# Fitting a helical minibinder to ribosomal protein uS8

The surface this binder covers is built from strands and neighbouring loops, with exposed tyrosines and a methionine lying beside charged side chains. It belongs to small ribosomal subunit protein uS8 of Francisella tularensis subsp. tularensis. Every structure and binding effect described here is a computational prediction, not a measurement.

Target sequence: MSMQDPIADMFTRIRNGLSAEKEFVSVPFSKIKMEIANFLVNEGYIKSCSKGTTSMGHPSIEVELKYHAGAPVIEMIKRVSRPSLRIYKSHADLPKVYGGYGVAIVSTSKGLVSDRKARDLGVGGEIIGYVA

Starting binder, 66 residues: GLSEEELTRLFHKYIPIRRRLRREIREAKADPRVSIEEIRELIRQLDEVSAMIERIHDEWAELQAQ

The predicted pose of the binder on its target:
């Protein structure tokens, strides 16, 4: 995982934490990562998120992972847009993730929204990633 | 490659299989009547299904980036 893509790093930490059945994972803080974490809470994929501090004193995001019936709620989380190749879609071109089972995280002029919300608002944006 | 519709169908086919295998392994480990060989076979099947699901996710995501 490259430090040139901190969002991909965040997604990897979440995947690894779920595989290890952890209750929490710590992610280095940034404004965009905090927005993504809040999005995941609002969509029901994680239990909570909060700002914290690492053992080294650096700001962090503490992500409380979510499980149902012994299985991770997040089945898939994938980075789409990359710093070297950004992916933008109009509201008309936004995908339904696995037929609507999952969501796309869309960065728009109205903030981070789901593909469904983006279509309702009539806005497109950068596809940050997919969650299902 | 496979179409988005085919990948979506495969996702919906294999996710329940992975969930079932996880449950079966958990139950088998708690049951002294289940042999270690049976548990190892279930783990092998879980690994195969998990690898397939990861390939589905990667290919599906690649199609969306086009």
């Amino acid at each position: 995982m490259s430090m040139q893509d901190p969002i991909a790093d965040m997604f990897t930490r979440i995947r690894n934490g779920l595989s290890a059945e952890k209750e929490f994972v710590s992610v280095p803080f940034s404004k965009i990562k905090m927005e993504i974490a809040n999005f995941l809470v609002n969509e029901g994929y994680i239990k909570s998120c909060s700002k914290g501090t690492t053992s080294m004193g650096h700001p962090s995001i503490e992500v409380e992972l979510k499980y149902h019936a012994g299985a991770p709620v997040i089945e898939m989380i994938k980075r789409v847009s990359r710093p070297s190749l950004r992916i933008y879609k109009s509201h008309a071109d936004l995908p339904k993730v696995y037929g609507g089972y999952g969501v796309a995280i869309v960065s728009t002029s109205k903030g981070l929204v789901s593909d469904r919300k983006a279509r309702d608002l009539g806005v497109g944006g950068e596809i940050i990633g997919y969650v299902a | 490659g496979l179409s988005e519709e085919e990948l979506t169908r495969l996702f919906h086919k294999y996710i329940p299989i992975r969930r079932r295998l996880r449950r079966e392994i958990r139950e088998a480990k708690a049951d002294p009547r289940v042999s270690i060989e049976e548990i190892r076979e279930l783990i092998r099947q879980l690994d195969e299904v998990s690898a397939m699901i990861e390939r589905i996710h990667d290919e599906w995501a690649e199609l969306q980036a086009q």

The binder's first helix brings Arg18 and Arg19 to target Glu75, and Phe11 to target Tyr98 and Tyr101. Its second helix sets His57 and Trp60 against target Tyr98, and Glu54 and Asp58 against target Lys78. Each step makes substitutions in the incumbent, the best binder so far.

## The surface from target Pro72 to Tyr101

Step 1 is I15V/E54V, which does essentially nothing to predicted binding. In the first helix, valine reaches target Glu75 just as isoleucine does. In the second, Val54 gives up the salt bridge to target Lys78, while binder Ala61 gains contact with that lysine. The bridge appears dispensable, and the starting design remains the incumbent.

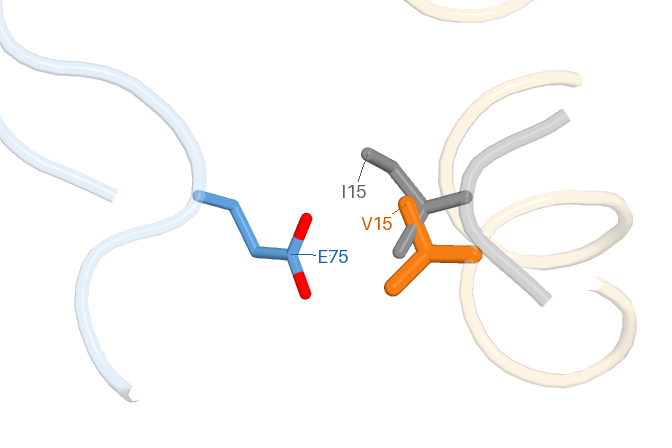
I15V beside target Glu75, with the old side chain gray, the new one orange and the target residue blue. In every panel, a dashed line is a polar contact in that particular model; a bond that most other predictions lack is treated as absent in the text.

Step 2 alters the binder by T8Q/H12F/R22W/Q64D, and its predicted grip loosens. The original residues touch target Tyr98, Tyr101, Pro72 and Tyr130, respectively. The variant cannot be placed reliably on the target, so its contacts are unknown and no single substitution can be blamed.

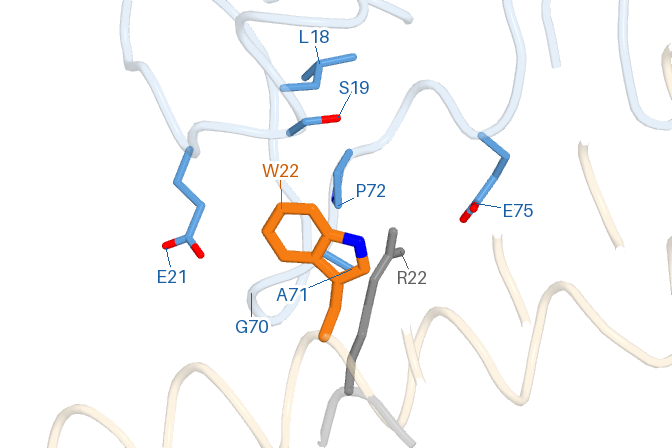
R22W among target residues including Glu21, Gly70, Ala71 and Pro72.

Following T8V/H12K/R18Y/W60Y in step 3, the complex shows severely impaired predicted binding. Tyrosine cannot reproduce binder Arg18's salt bridge to target Glu75, and it offers less surface than binder Trp60 to target Val97, Tyr98 and Tyr130. Either loss could matter, but the modelled arrangement is too uncertain to tell.

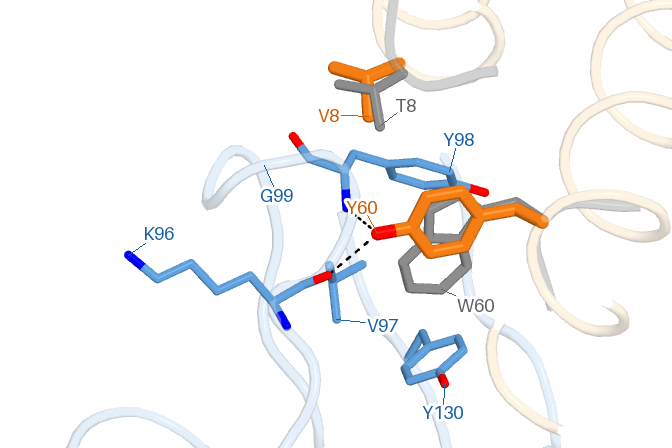
W60Y and T8V near target Val97, Tyr98 and Tyr130.

In step 4, T8M/F11M/H12L/E54D is predicted to be a worse binder than the incumbent. The first-helix substitutions remove rings that rest against target Tyr98 and Tyr101, and Asp54 shortens an acid paired with target Lys78. Losing the rings may be costly, though no dependable structure emerges to confirm it.

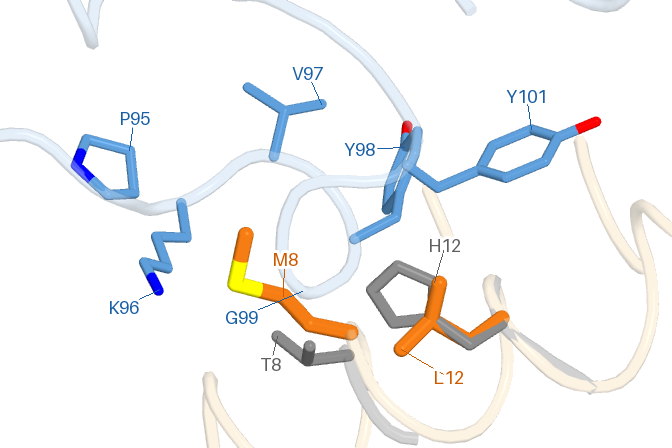
H12L and T8M near target Tyr98 and Tyr101, with the old binder laid onto the new pose.

Step 5 tries R22F alone. Judged against the incumbent, its computed hold is far firmer. Arginine at this first-helix position touches only target Pro72, whereas phenylalanine lies against Gly70, Ala71 and Pro72. A flat, nonpolar ring probably suits this loop, whose small residues leave the backbone accessible. The bulkier tryptophan of step 2 is never tested alone, so it offers no clean comparison. R22F is carried forward.

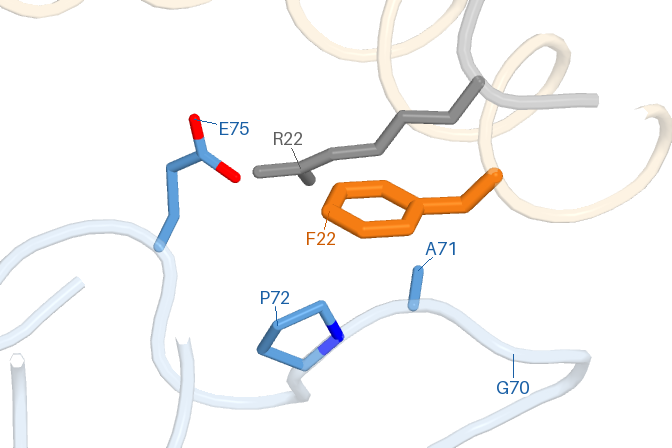
R22F beside target Gly70, Ala71 and Pro72.

What H12F/I15V does in step 6 is improve predicted binding slightly. Binder Phe12 loses histidine's hydrogen bond to the backbone of target Tyr98 but stays against Tyr101. Binder Val15 still meets target Glu75, and binder Arg19 now reaches target Ala71. A more hydrophobic ring may offset the lost bond, although neither substitution is isolated. Both join the incumbent.

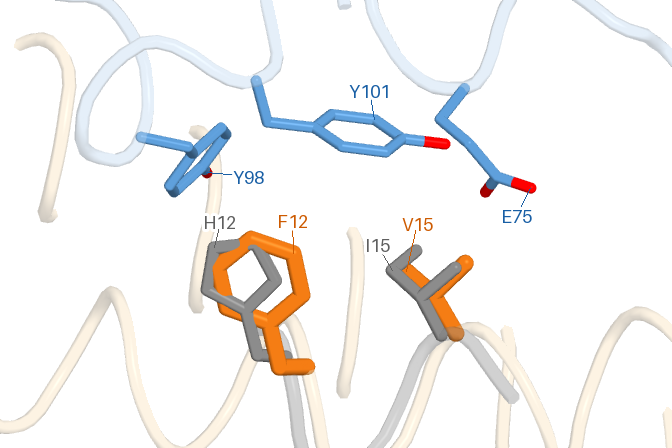
H12F and I15V with target Glu75, Tyr98 and Tyr101.

## Target Ser19 and the strand from Glu75 to Lys78

Step 7 alters the binder by V34A/L46K/E54M/E62A, tightening its predicted grip. In the second helix, Leu46 has no steady partner, but Lys46 hydrogen-bonds to target Ser19 and its backbone. Met54 lies along target Lys78, replacing a glutamate that by now only grazes target Glu75. Binder positions 34, in the loop, and 62, in the second helix, stay out of contact. Lysine's long polar reach and methionine's flexible packing are therefore the likelier contributors. All four substitutions are kept.

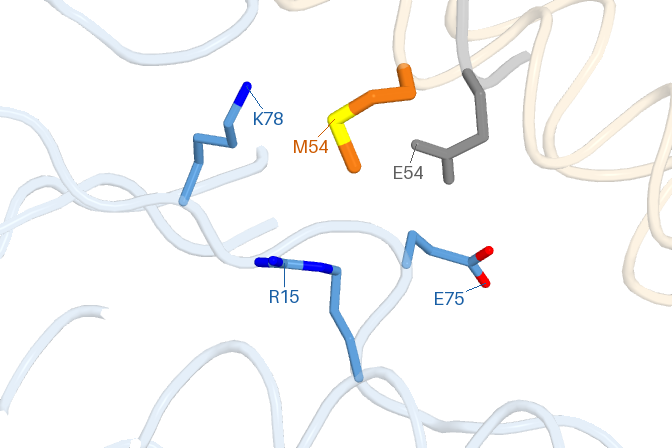
E54M with target Arg15, Glu75 and Lys78.

Following V15A/I56V in step 8, modelled binding is about unchanged. Binder Ala15 hardly reaches target Glu75, and binder Arg18 loses its bonds to that residue. Position 56 in the second helix only brushes target Tyr98 either way. The contacts do not explain why these losses cost so little. The incumbent stays.

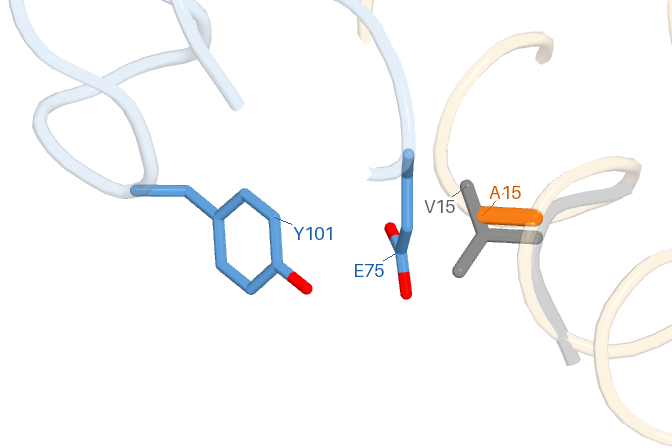
V15A near target Glu75 and Tyr101.

In step 9, V15S/E24Q/E37A/E48A is predicted to be a far worse binder than the incumbent. Binder Ser15 trades packing against target Glu75 for a hydrogen bond, while the other substituted positions remain off the interface. Binder Phe11 slips from target Ala132, Phe12 from target Tyr98, and Arg18 from the backbone of target Glu75. A polar group at position 15 may unsettle its neighbours, though removing the glutamates could also contribute.

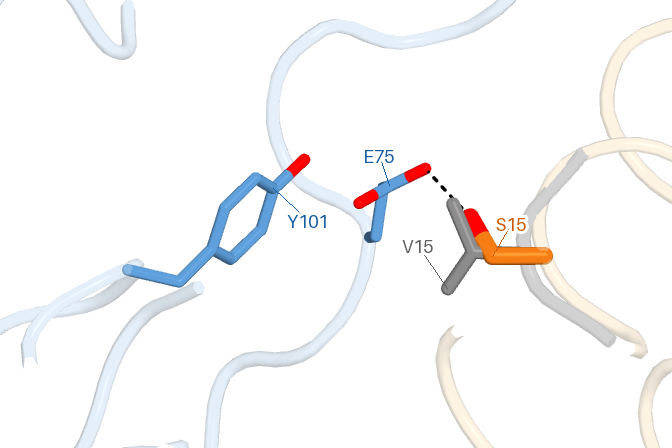
V15S near target Glu75 and Tyr101.

Step 10 makes K46L/S50T/H57F/A61V, all in the second helix, and the computed hold is far looser than the incumbent's. Leu46 forfeits the bonds to target Ser19. Phe57 keeps histidine's packing partners but cannot hydrogen-bond to target Tyr98. Val61 adds packing against target Lys78 and Tyr130, and Thr50 has no steady partner. The extra nonpolar contact apparently fails to replace the lost hydrogen bonds.

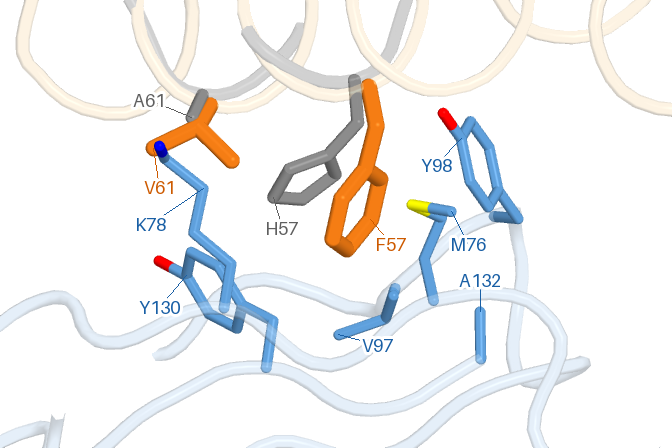
H57F and A61V with target Met76, Lys78, Tyr98 and Tyr130.

## Target Ser19 and Glu21, and the patch around Tyr98

In step 11, K29R does essentially nothing to predicted binding. Either side chain at this first-helix position forms a salt bridge with target Glu21, suggesting that both ways of presenting a positive charge serve. Some contacts lapse elsewhere, including binder Phe11's with target Ala132. The incumbent is retained.

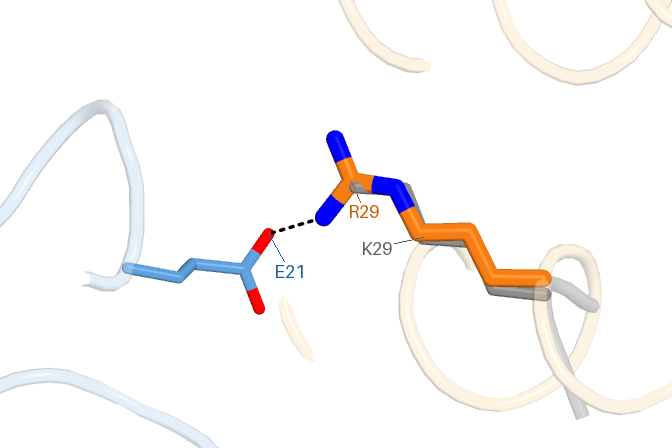
K29R beside target Glu21.

Step 12 alters the binder by I25V/I56N/D58Q/W60F, and its predicted grip loosens greatly. The two isoleucines only skim the target, but binder Asp58 pairs with target Lys78, and binder Trp60 covers target Val97, Tyr98 and Tyr130. Neutralising the acid and shrinking the ring are plausible causes, although the variant has no trustworthy placement to inspect.

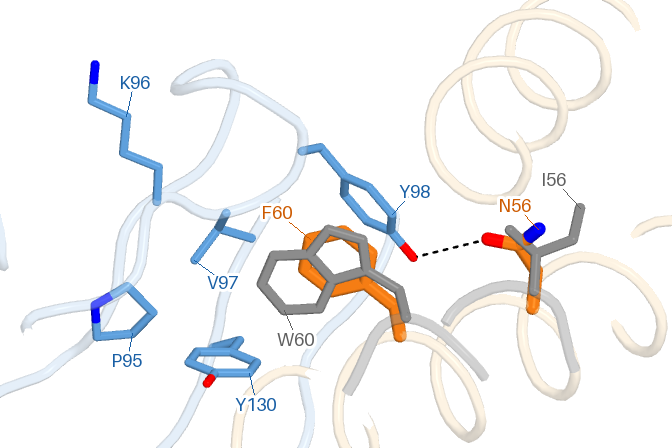
W60F and I56N near target Val97, Tyr98 and Tyr130.

Following K46R in step 13, the complex shows much the same computed binding. Arginine keeps the hydrogen bond to the backbone of target Ser19 but not the one to its side chain. A long, positive donor that reaches the backbone may be enough. The incumbent keeps Lys46.

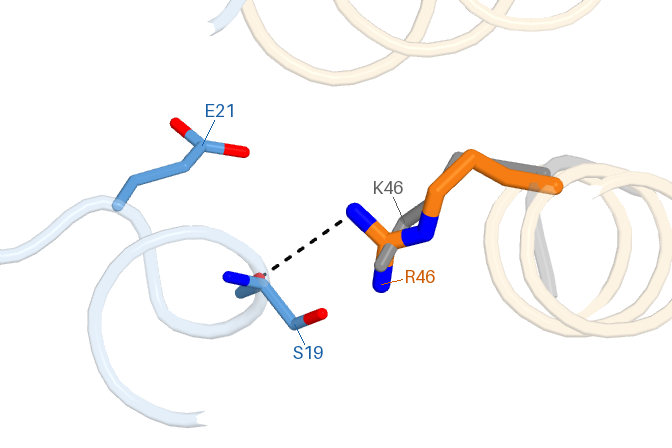
K46R with target Ser19 and Glu21.

## Around the target's acids, Glu75 and Glu21

In step 14, R18Y/K46Q is expected to bind far worse than the incumbent. Binder Arg18 engages both the charge and the backbone of target Glu75, while binder Lys46 bonds to target Ser19. Both replacements are neutral, and where the variant sits is uncertain. R18Y also features in step 3, yet Arg18's contacts vanish harmlessly in step 8, so tyrosine's bulk or the change at position 46 may matter more than the lost bridge.

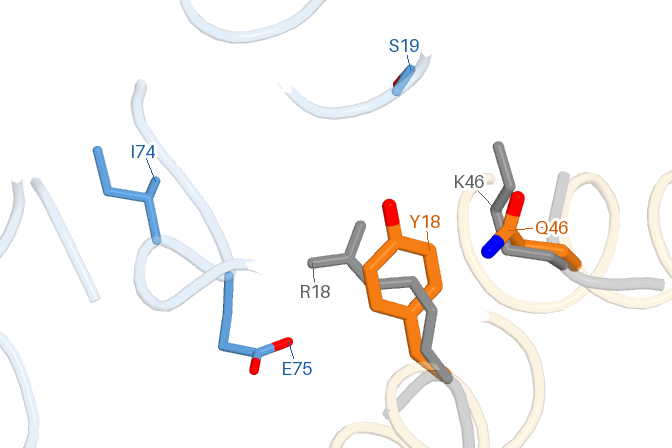
R18Y and K46Q with target Ser19, Ile74 and Glu75.

Step 15 makes E24Q/K29R/S35T/E59Q, and the predicted hold is firmer than the incumbent's. Binder Arg29 preserves the bridge to target Glu21, as in step 11, where it brings no gain alone. Gln24 in the first helix, Thr35 in the loop and Gln59 in the second helix have no steady target partners, like their predecessors. The contacts leave the gain unexplained, though a shift in overall charge might contribute. This variant becomes the incumbent.

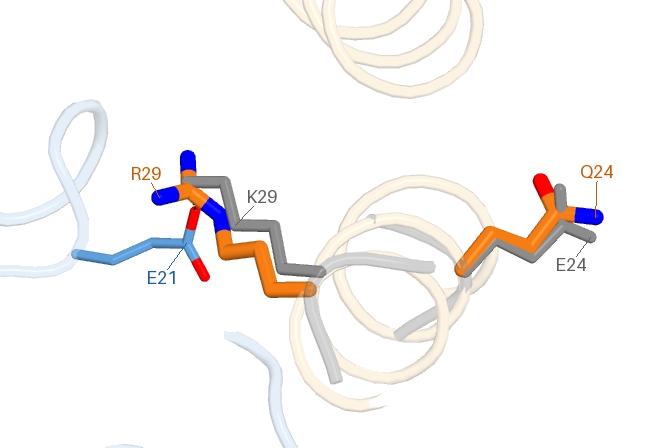
K29R and E24Q with target Glu21.

What K13Y/V15A does to predicted binding in step 16 is essentially nothing. First-helix position 13 stays off the target. Binder Ala15 again draws back from target Glu75, and binder Arg18 again loses its bonds there. A new hydrogen bond from binder Arg23 to the backbone of target Ala69 may partly compensate. Neither substitution is kept.

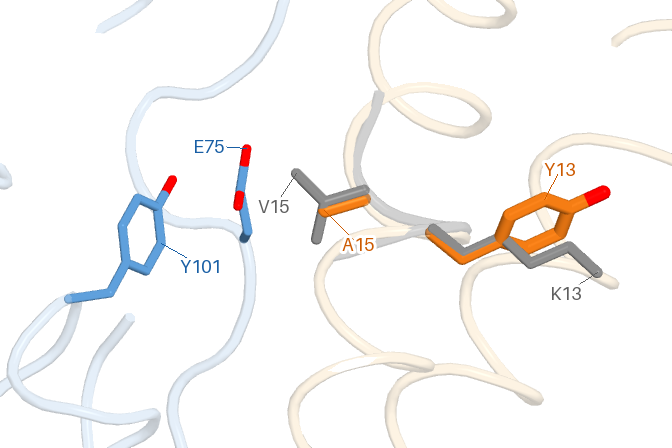
V15A and K13Y with target Glu75 and Tyr101.

## The whole interface

The best design is the one from step 15, predicted to bind far better than the start. It carries H12F/I15V/R22F/E24Q/K29R/V34A/S35T/L46K/E54M/E59Q/E62A.

Final binder: GLSEEELTRLFFKYVPIRRRLFRQIREARADPRATIEEIRELIRQKDEVSAMIMRIHDQWAALQAQ

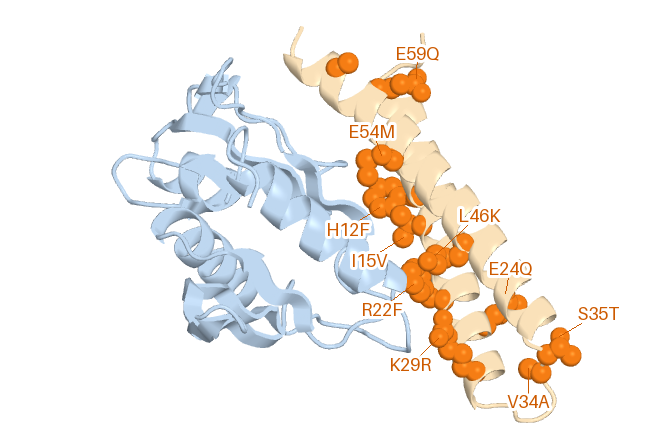
The final complex, with the target pale blue, the binder pale orange and the side chains that differ from the start as orange spheres.

The predictions most clearly favor phenylalanine at binder position 22, against the target loop around Ala71 and Pro72. With less certainty, because the evidence comes from combined substitutions, they favor surrounding the target's tyrosines with rings: Phe11, Phe12, Trp60 and a His57 that can hydrogen-bond to target Tyr98.

Around these rings, the favored binder offers lysine or arginine at position 46 to target Ser19, and either one at position 29 to target Glu21. It keeps Arg18 and Arg19 near target Glu75, and Met54 and Asp58 beside target Lys78. Position 15 accepts nonpolar side chains from alanine to isoleucine.

The changes to avoid, each seen only in combinations predicted to bind much worse, are serine at 15, tyrosine at 18, loss of the positive charge at 46, phenylalanine at 57 and a smaller ring at 60.